Nanobody variants against a bacterial protein-tyrosine-phosphatase

The target is a bacterial protein-tyrosine-phosphatase: MIKILFICHGNICRSPMAEFVFRQIAERAGLADQFDVASAATTDEEIWNGYGNPVYPPVERLLRAHGMDPSEKRAALLTAGDYDVYDYFIGMDNENLRDMKRIFHGDPLHKCSLLMDYTTNPRPVADPWYTRDFQRTWNDVQEGCRGLLDVLKSRKDGD

The starting nanobody, numbered sequentially along its chain, is: DVQLVESGGGLVQPGGSLRLSCAASGFTLSDYQMGWFRQAPGKEREFIGAIWRSSDSTFYAVSVKGRFTISRDNSKNTLYLQMNSLRPEDTAVYYCAANEDLRSSEGREKDYWGQGTLVTVSS

Folding the sequences together gives this model.
């Protein structure tokens, strides 16, 4: 079982999208039982007095349009203890990567990376909270999650 | 000065309805995520629901979904909670809250809370 935690700033847009998209891609590939997927935030901006906000409505609509139900997902905060629980921490941009390493006090086991680095065109996944272009973020997340699955399949098969 | 003032609480019979108001001053209500919490005697504060800062979209705790509705009137700078099909377990002090967007130029989360309004649901 490979444990993956997708990371973004607030855990209401990019990382929940990646969580659900990767889970669906793995399921459709017959690999659902090989991956345990979740997502978390580097900040508590979307967590009110211990209560996480749901997935942002435009993201929820996109996920539902593709057969996924994010209704129970709530924003959750990344903690230092998560480092020992998960095998991979996948950020959306360099800010996420820096914040993860700060929270973990380093990355001695090299568990942190960026989603689009698993593609042939490394780049950040833009934050649709600011761009308002949820379809572009969706397309990037689809591409990145497919690349990630391909790499992780290859590592498992070759090892 | 930033201030949130709740009103509209009172005694109501089970199955009844009540509308709470939260008047905001010192800031523009639509620039914040606004929400309602409640606290029954001897219990921890419970999230009820909120309205997104950039739209009219709302979300609710499971315990109140389908019975409670949040809305806002930007012209009156006021947040509302419409409570229908009230039950004795809804008895609590109800609080209005505002959450500052840390993605703004201030770069720091800051919560604002009202003083609360009591709702008692009793036969």
């Amino acid at each position: 079982m490979i444990k993956i935690l997708f990371i973004c700033h607030g855990n209401i847009c990019r990382s929940p999208m990646a969580e659900f998209v990767f889970r669906q891609i793995a399921e459709r590939a017959g690999l659902a039982d090989q991956f345990d997927v979740a997502s978390a935030a580097t900040t508590d901006e979307e967590i009110w007095n211990g209560y996480g906000n749901p997935v942002y409505p435009p993201v929820e609509r996109l996920l539902r349009a593709h057969g996924m139900d994010p209704s129970e997902k709530r924003a959750a905060l990344l903690t230092a203890g998560d480092y020992d629980v998960y095998d991979y921490f996948i950020g959306m941009d360099n800010e996420n990567l820096r914040d993860m390493k700060r929270i973990f006090h380093g990355d001695p086991l090299h568990k942190c990376s960026l989603l689009m680095d698993y593609t042939t065109n490394p780049r950040p996944v833009a934050d649709p909270w600011y761009t308002r272009d949820f379809q572009r973020t969706w397309n990037d997340v689809q591409e990145g999650c497919r690349g990630l699955l391909d790499v992780l399949k290859s590592r498992k098969d070759g090892d | 000065d930033v201030q949130l003032v709740e009103s509209g609480g009172g005694l109501v019979q089970p199955g009844g309805s009540l509308r709470l108001s939260c008047a905001a001053s010192g800031f523009t209500l639509s620039d914040y995520q606004m929400g309602w919490f409640r606290q029954a005697p001897g219990k921890e504060r419970e999230f009820i629901g909120a309205i997104w800062r950039s739209s009219d979209s709302t979300f609710y705790a499971v315990s109140v979904k389908g019975r409670f509705t949040i809305s806002r009137d930007n012209s009156k700078n006021t947040l509302y909670l419409q409570m229908n099909s009230l039950r004795p377990e809804d008895t609590a002090v109800y609080y209005c809250a505002a959450n500052e967007d840390l993605r703004s130029s201030e770069g720091r989360e800051k919560d604002y809370w009202g003083q609360g309004t009591l709702v008692t649901v009793s036969s």

All structures and binding changes here are computed predictions, not measurements.

The first variant makes G35V in CDR1 and A97M in CDR3, enlarging two small residues that graze the target's Trp48. It is predicted to bind worse. The model cannot place it reliably, but crowding around the tryptophan is a plausible cause. The starting sequence remains the working design.

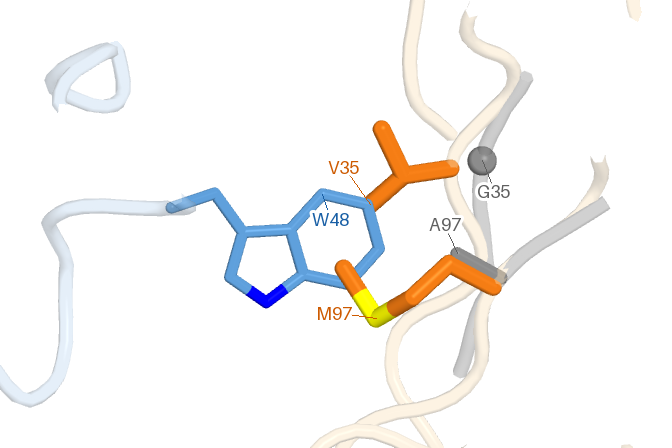
G35V and A97M are overlaid on the earlier pose near target Trp48, with old side chains gray, new ones orange and target residues blue. The close-ups each come from a single predicted structure, whose polar contacts are dashed; the description keeps to bonds found in a majority of the models.

Next come W52R in CDR2 and R103S in CDR3. Trp52 lies against target Ile12, Asn53, Pro54, Tyr56 and Pro57, while Arg103 meets target His9, Trp129 and Tyr130 and forms salt bridges with Glu45 and Asp127. By the model, this variant is less likely to bind, and it is dropped. Its placement is uncertain, and either edit could be responsible.

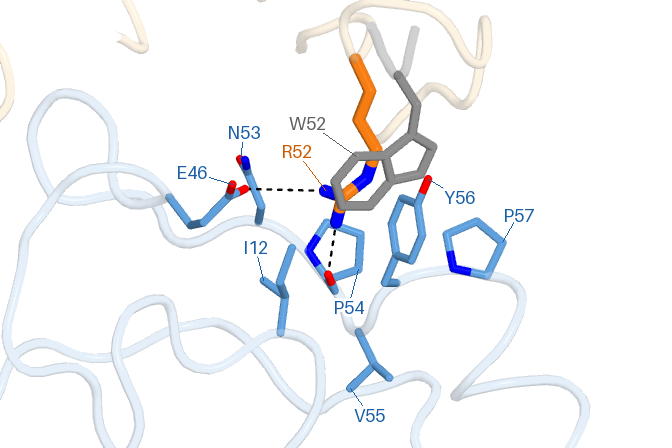
W52R is shown with target Ile12, Asn53, Pro54, Tyr56 and Pro57.

R53F replaces a CDR2 arginine that forms a salt bridge with target Glu46. Predicted binding worsens, so arginine stays. No dependable pose emerges, though a bulky nonpolar ring probably suits this acidic patch poorly.

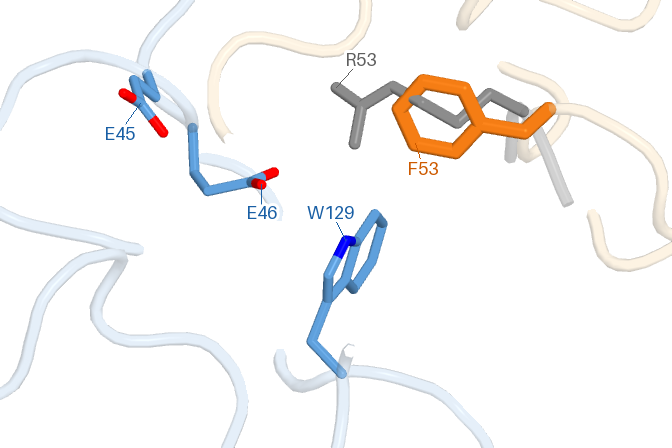
R53F is shown with target Glu45, Glu46 and Trp129.

S54R changes a CDR2 serine hydrogen-bonded to target Tyr56, and N99K a CDR3 asparagine resting against target Trp48. The variant is predicted to bind better and becomes the working design. Lys99 hydrogen-bonds to the backbone of target Asp44 and Ile47 and lies along Glu45, Ile47 and Trp48. Arg54 finds no steady partner, and Arg103 loses target Asp127 and Trp129. Lysine's reach into an acidic loop may explain the gain, although the edits are not separated.

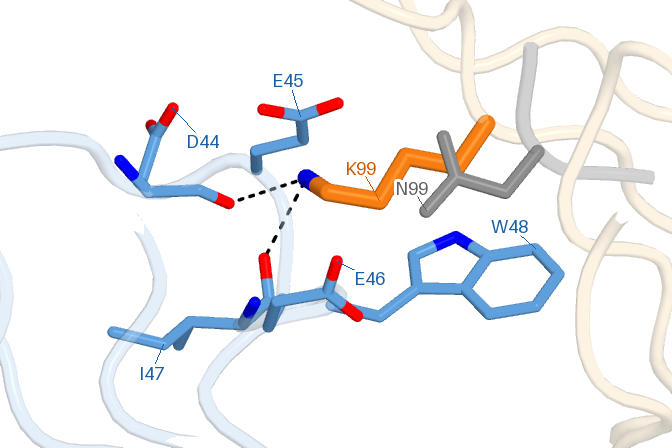
N99K is shown with the target loop from Asp44 to Trp48.

S57R and R103W follow. Ser57 in CDR2 brushes target Pro57, and Arg103 now has a salt bridge to target Glu45 and a hydrogen bond to Tyr130. The model finds this pair far less likely to bind, and neither edit is kept. Without a trustworthy pose, excess bulk is only a guess at the cause.

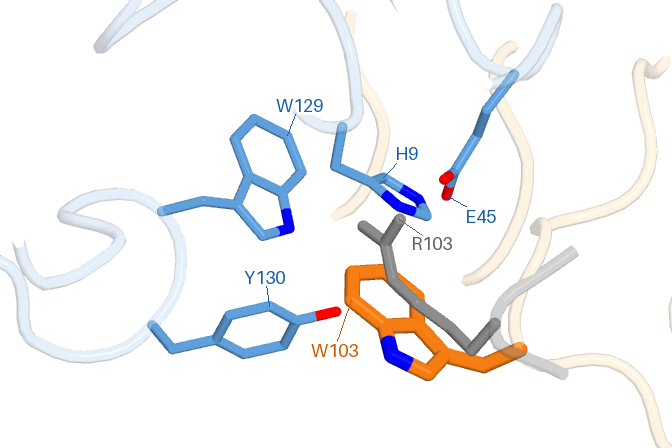
R103W is overlaid on the earlier pose with target His9, Glu45, Trp129 and Tyr130.

S57T alters the same serine beside target Pro57, while D101N neutralizes a CDR3 aspartate close to target Glu45. Predicted binding is about the same, and the working design stands. Thr57 sits more firmly against the proline, Asn101 hardly reaches the glutamate, and Arg103 loses its hydrogen bond to target Tyr130. Small gains and losses may cancel.

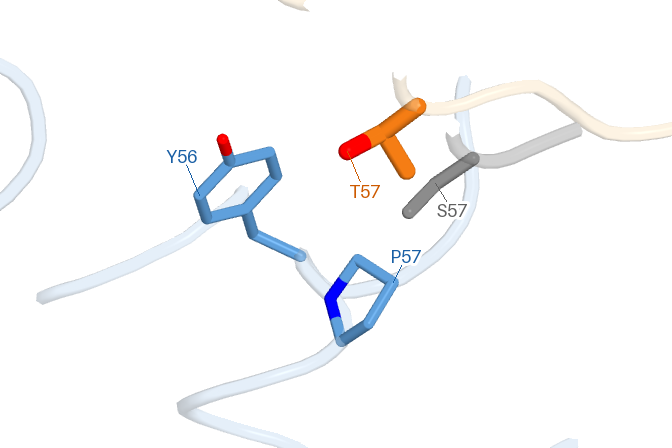
S57T is shown with target Tyr56 and Pro57.

D101P, made alone, replaces that aspartate next to the like-charged target Glu45. This variant is predicted to bind far better and is carried forward. Pro101 itself only skims the glutamate, and Arg103 again loses its bond to target Tyr130. However, Trp52 gains a hydrogen bond to target Glu46, Ser55 gains one to target Tyr56, and Ser57 settles against target Pro57. Since asparagine also removes the charge, proline probably adds something more, perhaps by holding CDR3 in a suitable shape.

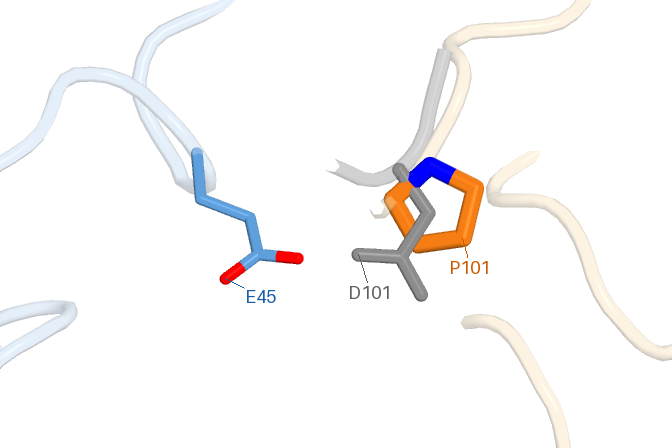
D101P is shown beside target Glu45.

R53N is paired with D111T in CDR3. Arg53 now forms salt bridges with target Glu45 and Glu46 and leans on Trp129, while Asp111 hydrogen-bonds to target Trp48. The model rates the variant more likely to bind, and both edits join the working design. The new residues touch those tryptophans only lightly, and Trp52 leaves target Asn53. In exchange, binder Gln33 gains hydrogen bonds to target Glu46 and Trp48, and framework Phe47 also reaches Trp48. The benefit seems indirect, with neighbors settling into a closer fit.

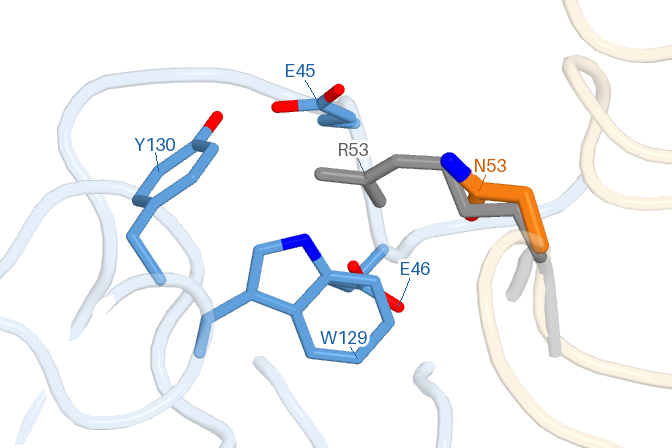
R53N is shown with target Glu45, Glu46, Trp129 and Tyr130.

N53F and R54M make two CDR2 positions nonpolar. Binder Asn53 grazes target Trp129, and Arg54 has faint contact with target Tyr130 and Arg132. Predicted binding is far worse, and the pair is discarded. Phe53 lies against target Trp129, but Trp52 loses that contact and its bond to Glu46. Gln33 loses its bond to target Trp48, and Met54 has no steady partner. The added ring may displace more useful contacts.

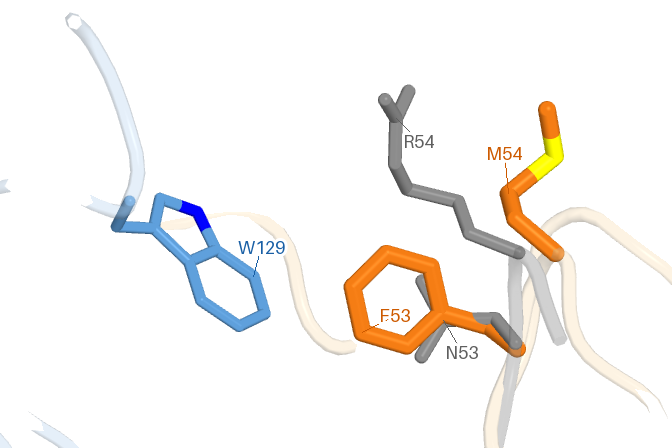
N53F and R54M are shown near target Trp129, with the old binder overlaid on the new pose.

S55I removes the CDR2 hydroxyl bonded to target Tyr56, and L102H replaces a CDR3 leucine lying against target Thr43 and Glu45. The variant is predicted to bind worse and is set aside. Ile55 contacts target Tyr56 and Pro57, and His102 makes a backbone hydrogen bond to target Glu45. These apparently do not compensate for Trp52 losing target Glu46 and Trp129, and Ser57 losing target Pro57.

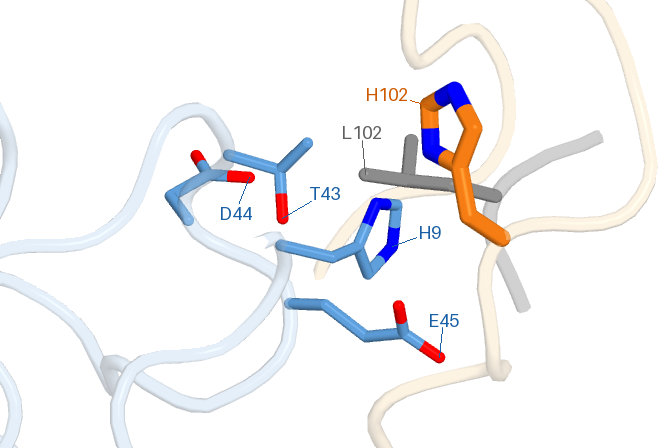
L102H is shown with target His9, Thr43, Asp44 and Glu45.

S55K changes the same partner of target Tyr56, together with F59I, which removes a CDR2 ring from target Asn53 and Pro54. By the model, binding becomes far less likely, so both old residues stay. The complex cannot be modelled with confidence, and the lost hydroxyl, the lost flat ring or both may matter.

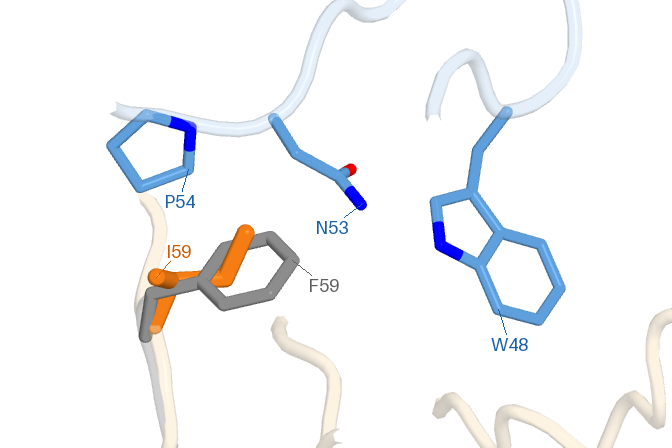
F59I is overlaid on the earlier pose with target Trp48, Asn53 and Pro54.

Q33H and G35I both lie in CDR1. Gln33 hydrogen-bonds to target Glu46, Trp48 and Asn53, and Gly35 sits at the edge of that tryptophan. This variant is predicted to bind far worse and is not kept. No reliable pose results. Histidine may fail to reproduce glutamine's bonds, and both variants that enlarge Gly35 fare poorly, suggesting limited room.

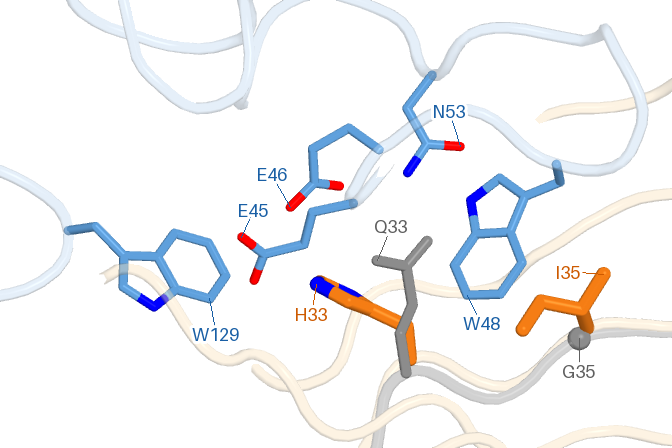
Q33H and G35I are shown with target Glu46, Trp48 and Asn53.

N53Q lengthens the binder asparagine that brushes target Trp129, and K99R replaces the lysine bonded to the backbone of target Asp44 and Ile47. The model judges binding far less likely, leaving the working design unchanged. Gln53 still makes little contact, while Arg99 bonds to the backbone of target Glu45 instead. Gln33 and Trp52 both lose target Glu46. Arginine keeps the charge, but its broad tip may not fit where lysine's does.

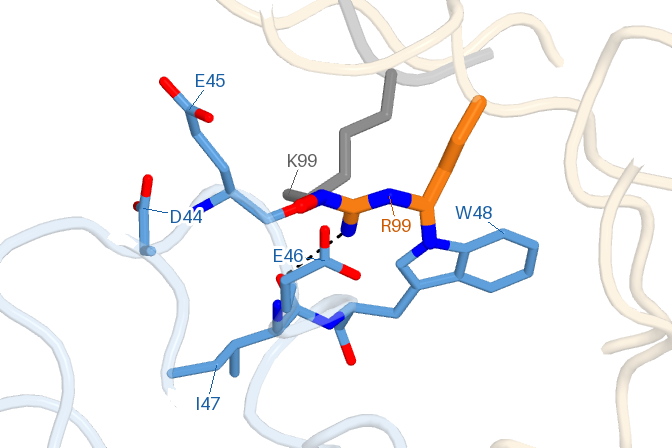
K99R is shown with the target loop from Asp44 to Trp48.

T111E puts an acid where threonine lightly touches target Trp48. Predicted binding is worse, so threonine is retained. Glu111 only skims target Ile47, Trp48 and Asn49, and Ser55 loses its bond to target Tyr56. Negative charge near an acidic loop may be unfavorable, though the local contacts do not explain the result.

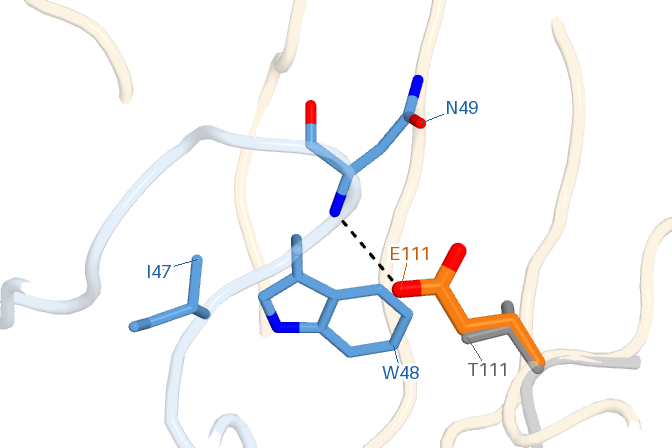
T111E is shown with target Ile47, Trp48 and Asn49.

N53R restores arginine where asparagine grazes target Trp129, and R103G removes a side chain that by now has no steady target contact. The variant is less likely to bind, by the model, and is dropped. Arg53 regains salt bridges with target Glu45 and Glu46, but Gln33 loses its bonds to target Glu46 and Trp48. Arginine may compete with the glutamine, and glycine may also loosen CDR3.

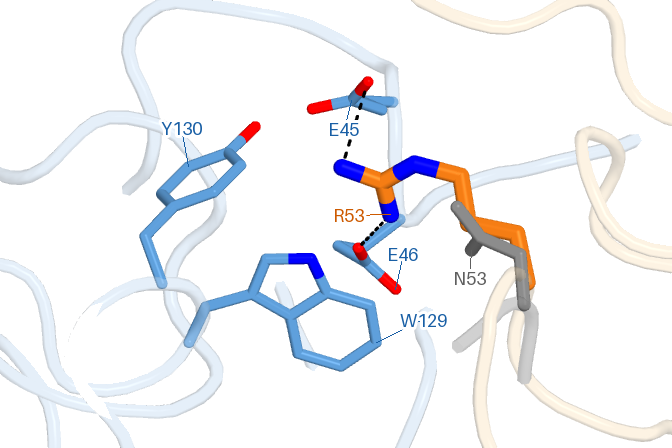
N53R is shown with target Glu45, Glu46, Trp129 and Tyr130.

F59Y adds a hydroxyl to the ring over target Asn53 and Pro54, while P101I replaces the proline that skims target Glu45. The pair is predicted to bind far worse and is rejected. Tyr59 adds hydrogen bonds to target Trp48 and Asn53, and Ile101 presses against target Glu45. Yet Gln33 and Trp52 lose target Glu46, and Phe47 leaves target Trp48. Losing proline's rigidity could be responsible, though tyrosine may contribute.

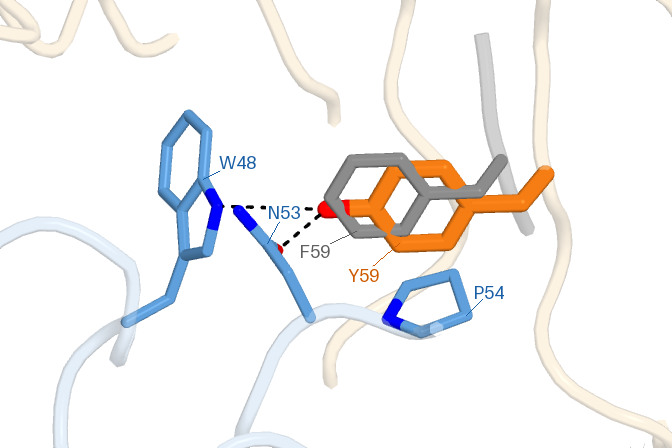
F59Y is shown with target Trp48, Asn53 and Pro54.

E109S removes a CDR3 negative charge close to target Asp44. The model predicts better binding, and the edit is kept. Ser109 makes a backbone hydrogen bond to that aspartate and rests against target Glu45. Binder Arg108 gains a salt bridge with target Asp44, and Arg54 a backbone hydrogen bond to target Arg132. Relieving the repulsion probably lets CDR3 close against the acidic loop.

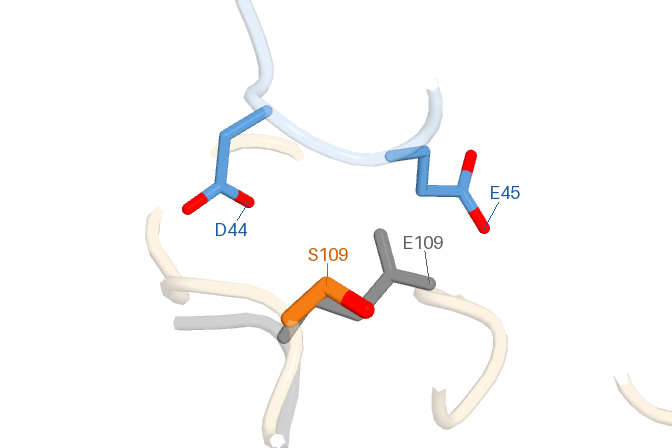
E109S is shown with target Asp44 and Glu45.

The best design carries R53N, S54R, N99K, D101P, E109S and D111T. It has a confidently modelled interface and is predicted to bind far better than the start.

Its sequence is: DVQLVESGGGLVQPGGSLRLSCAASGFTLSDYQMGWFRQAPGKEREFIGAIWNRSDSTFYAVSVKGRFTISRDNSKNTLYLQMNSLRPEDTAVYYCAAKEPLRSSEGRSKTYWGQGTLVTVSS

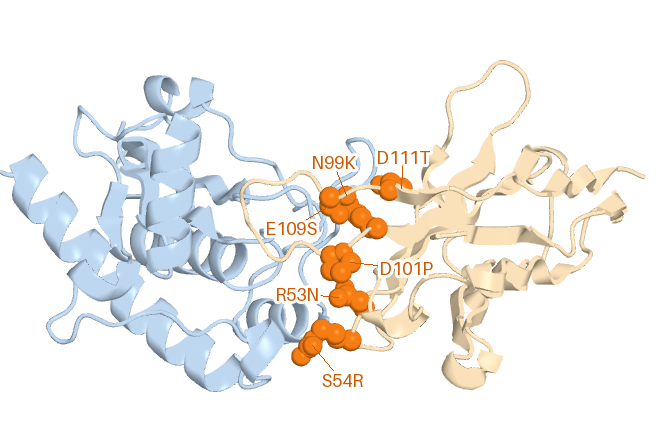
The final complex shows the target in pale blue and the binder in pale orange, with side chains that differ from the start as orange spheres.

The predictions favor a binder built around the target's acidic Asp44 to Glu46 stretch and the nearby Trp48. Binder Gln33 supplies a network of hydrogen bonds, Lys99 offers a slender positive side chain to the target backbone, and Arg108 pairs with target Asp44. Framework Phe37 and Phe47 flank the tryptophan, while small residues at binder positions 35 and 97 appear to leave it room. In CDR2, aromatic Trp52 and Phe59 and the small, polar Ser55 cover the target surface from Asn53 to Pro57.

Behind these contacts, the model prefers proline at binder position 101 and modest, neutral polar residues at 53, 109 and 111. It disfavors acids facing the acidic loop, bulk at 53, and changes that pull Gln33 or Trp52 away from target Glu46, even when they add contacts of their own. Because most edits come in pairs, the clearest predicted preferences are the isolated ones: proline at 101, serine at 109, and avoiding phenylalanine at 53 and glutamate at 111.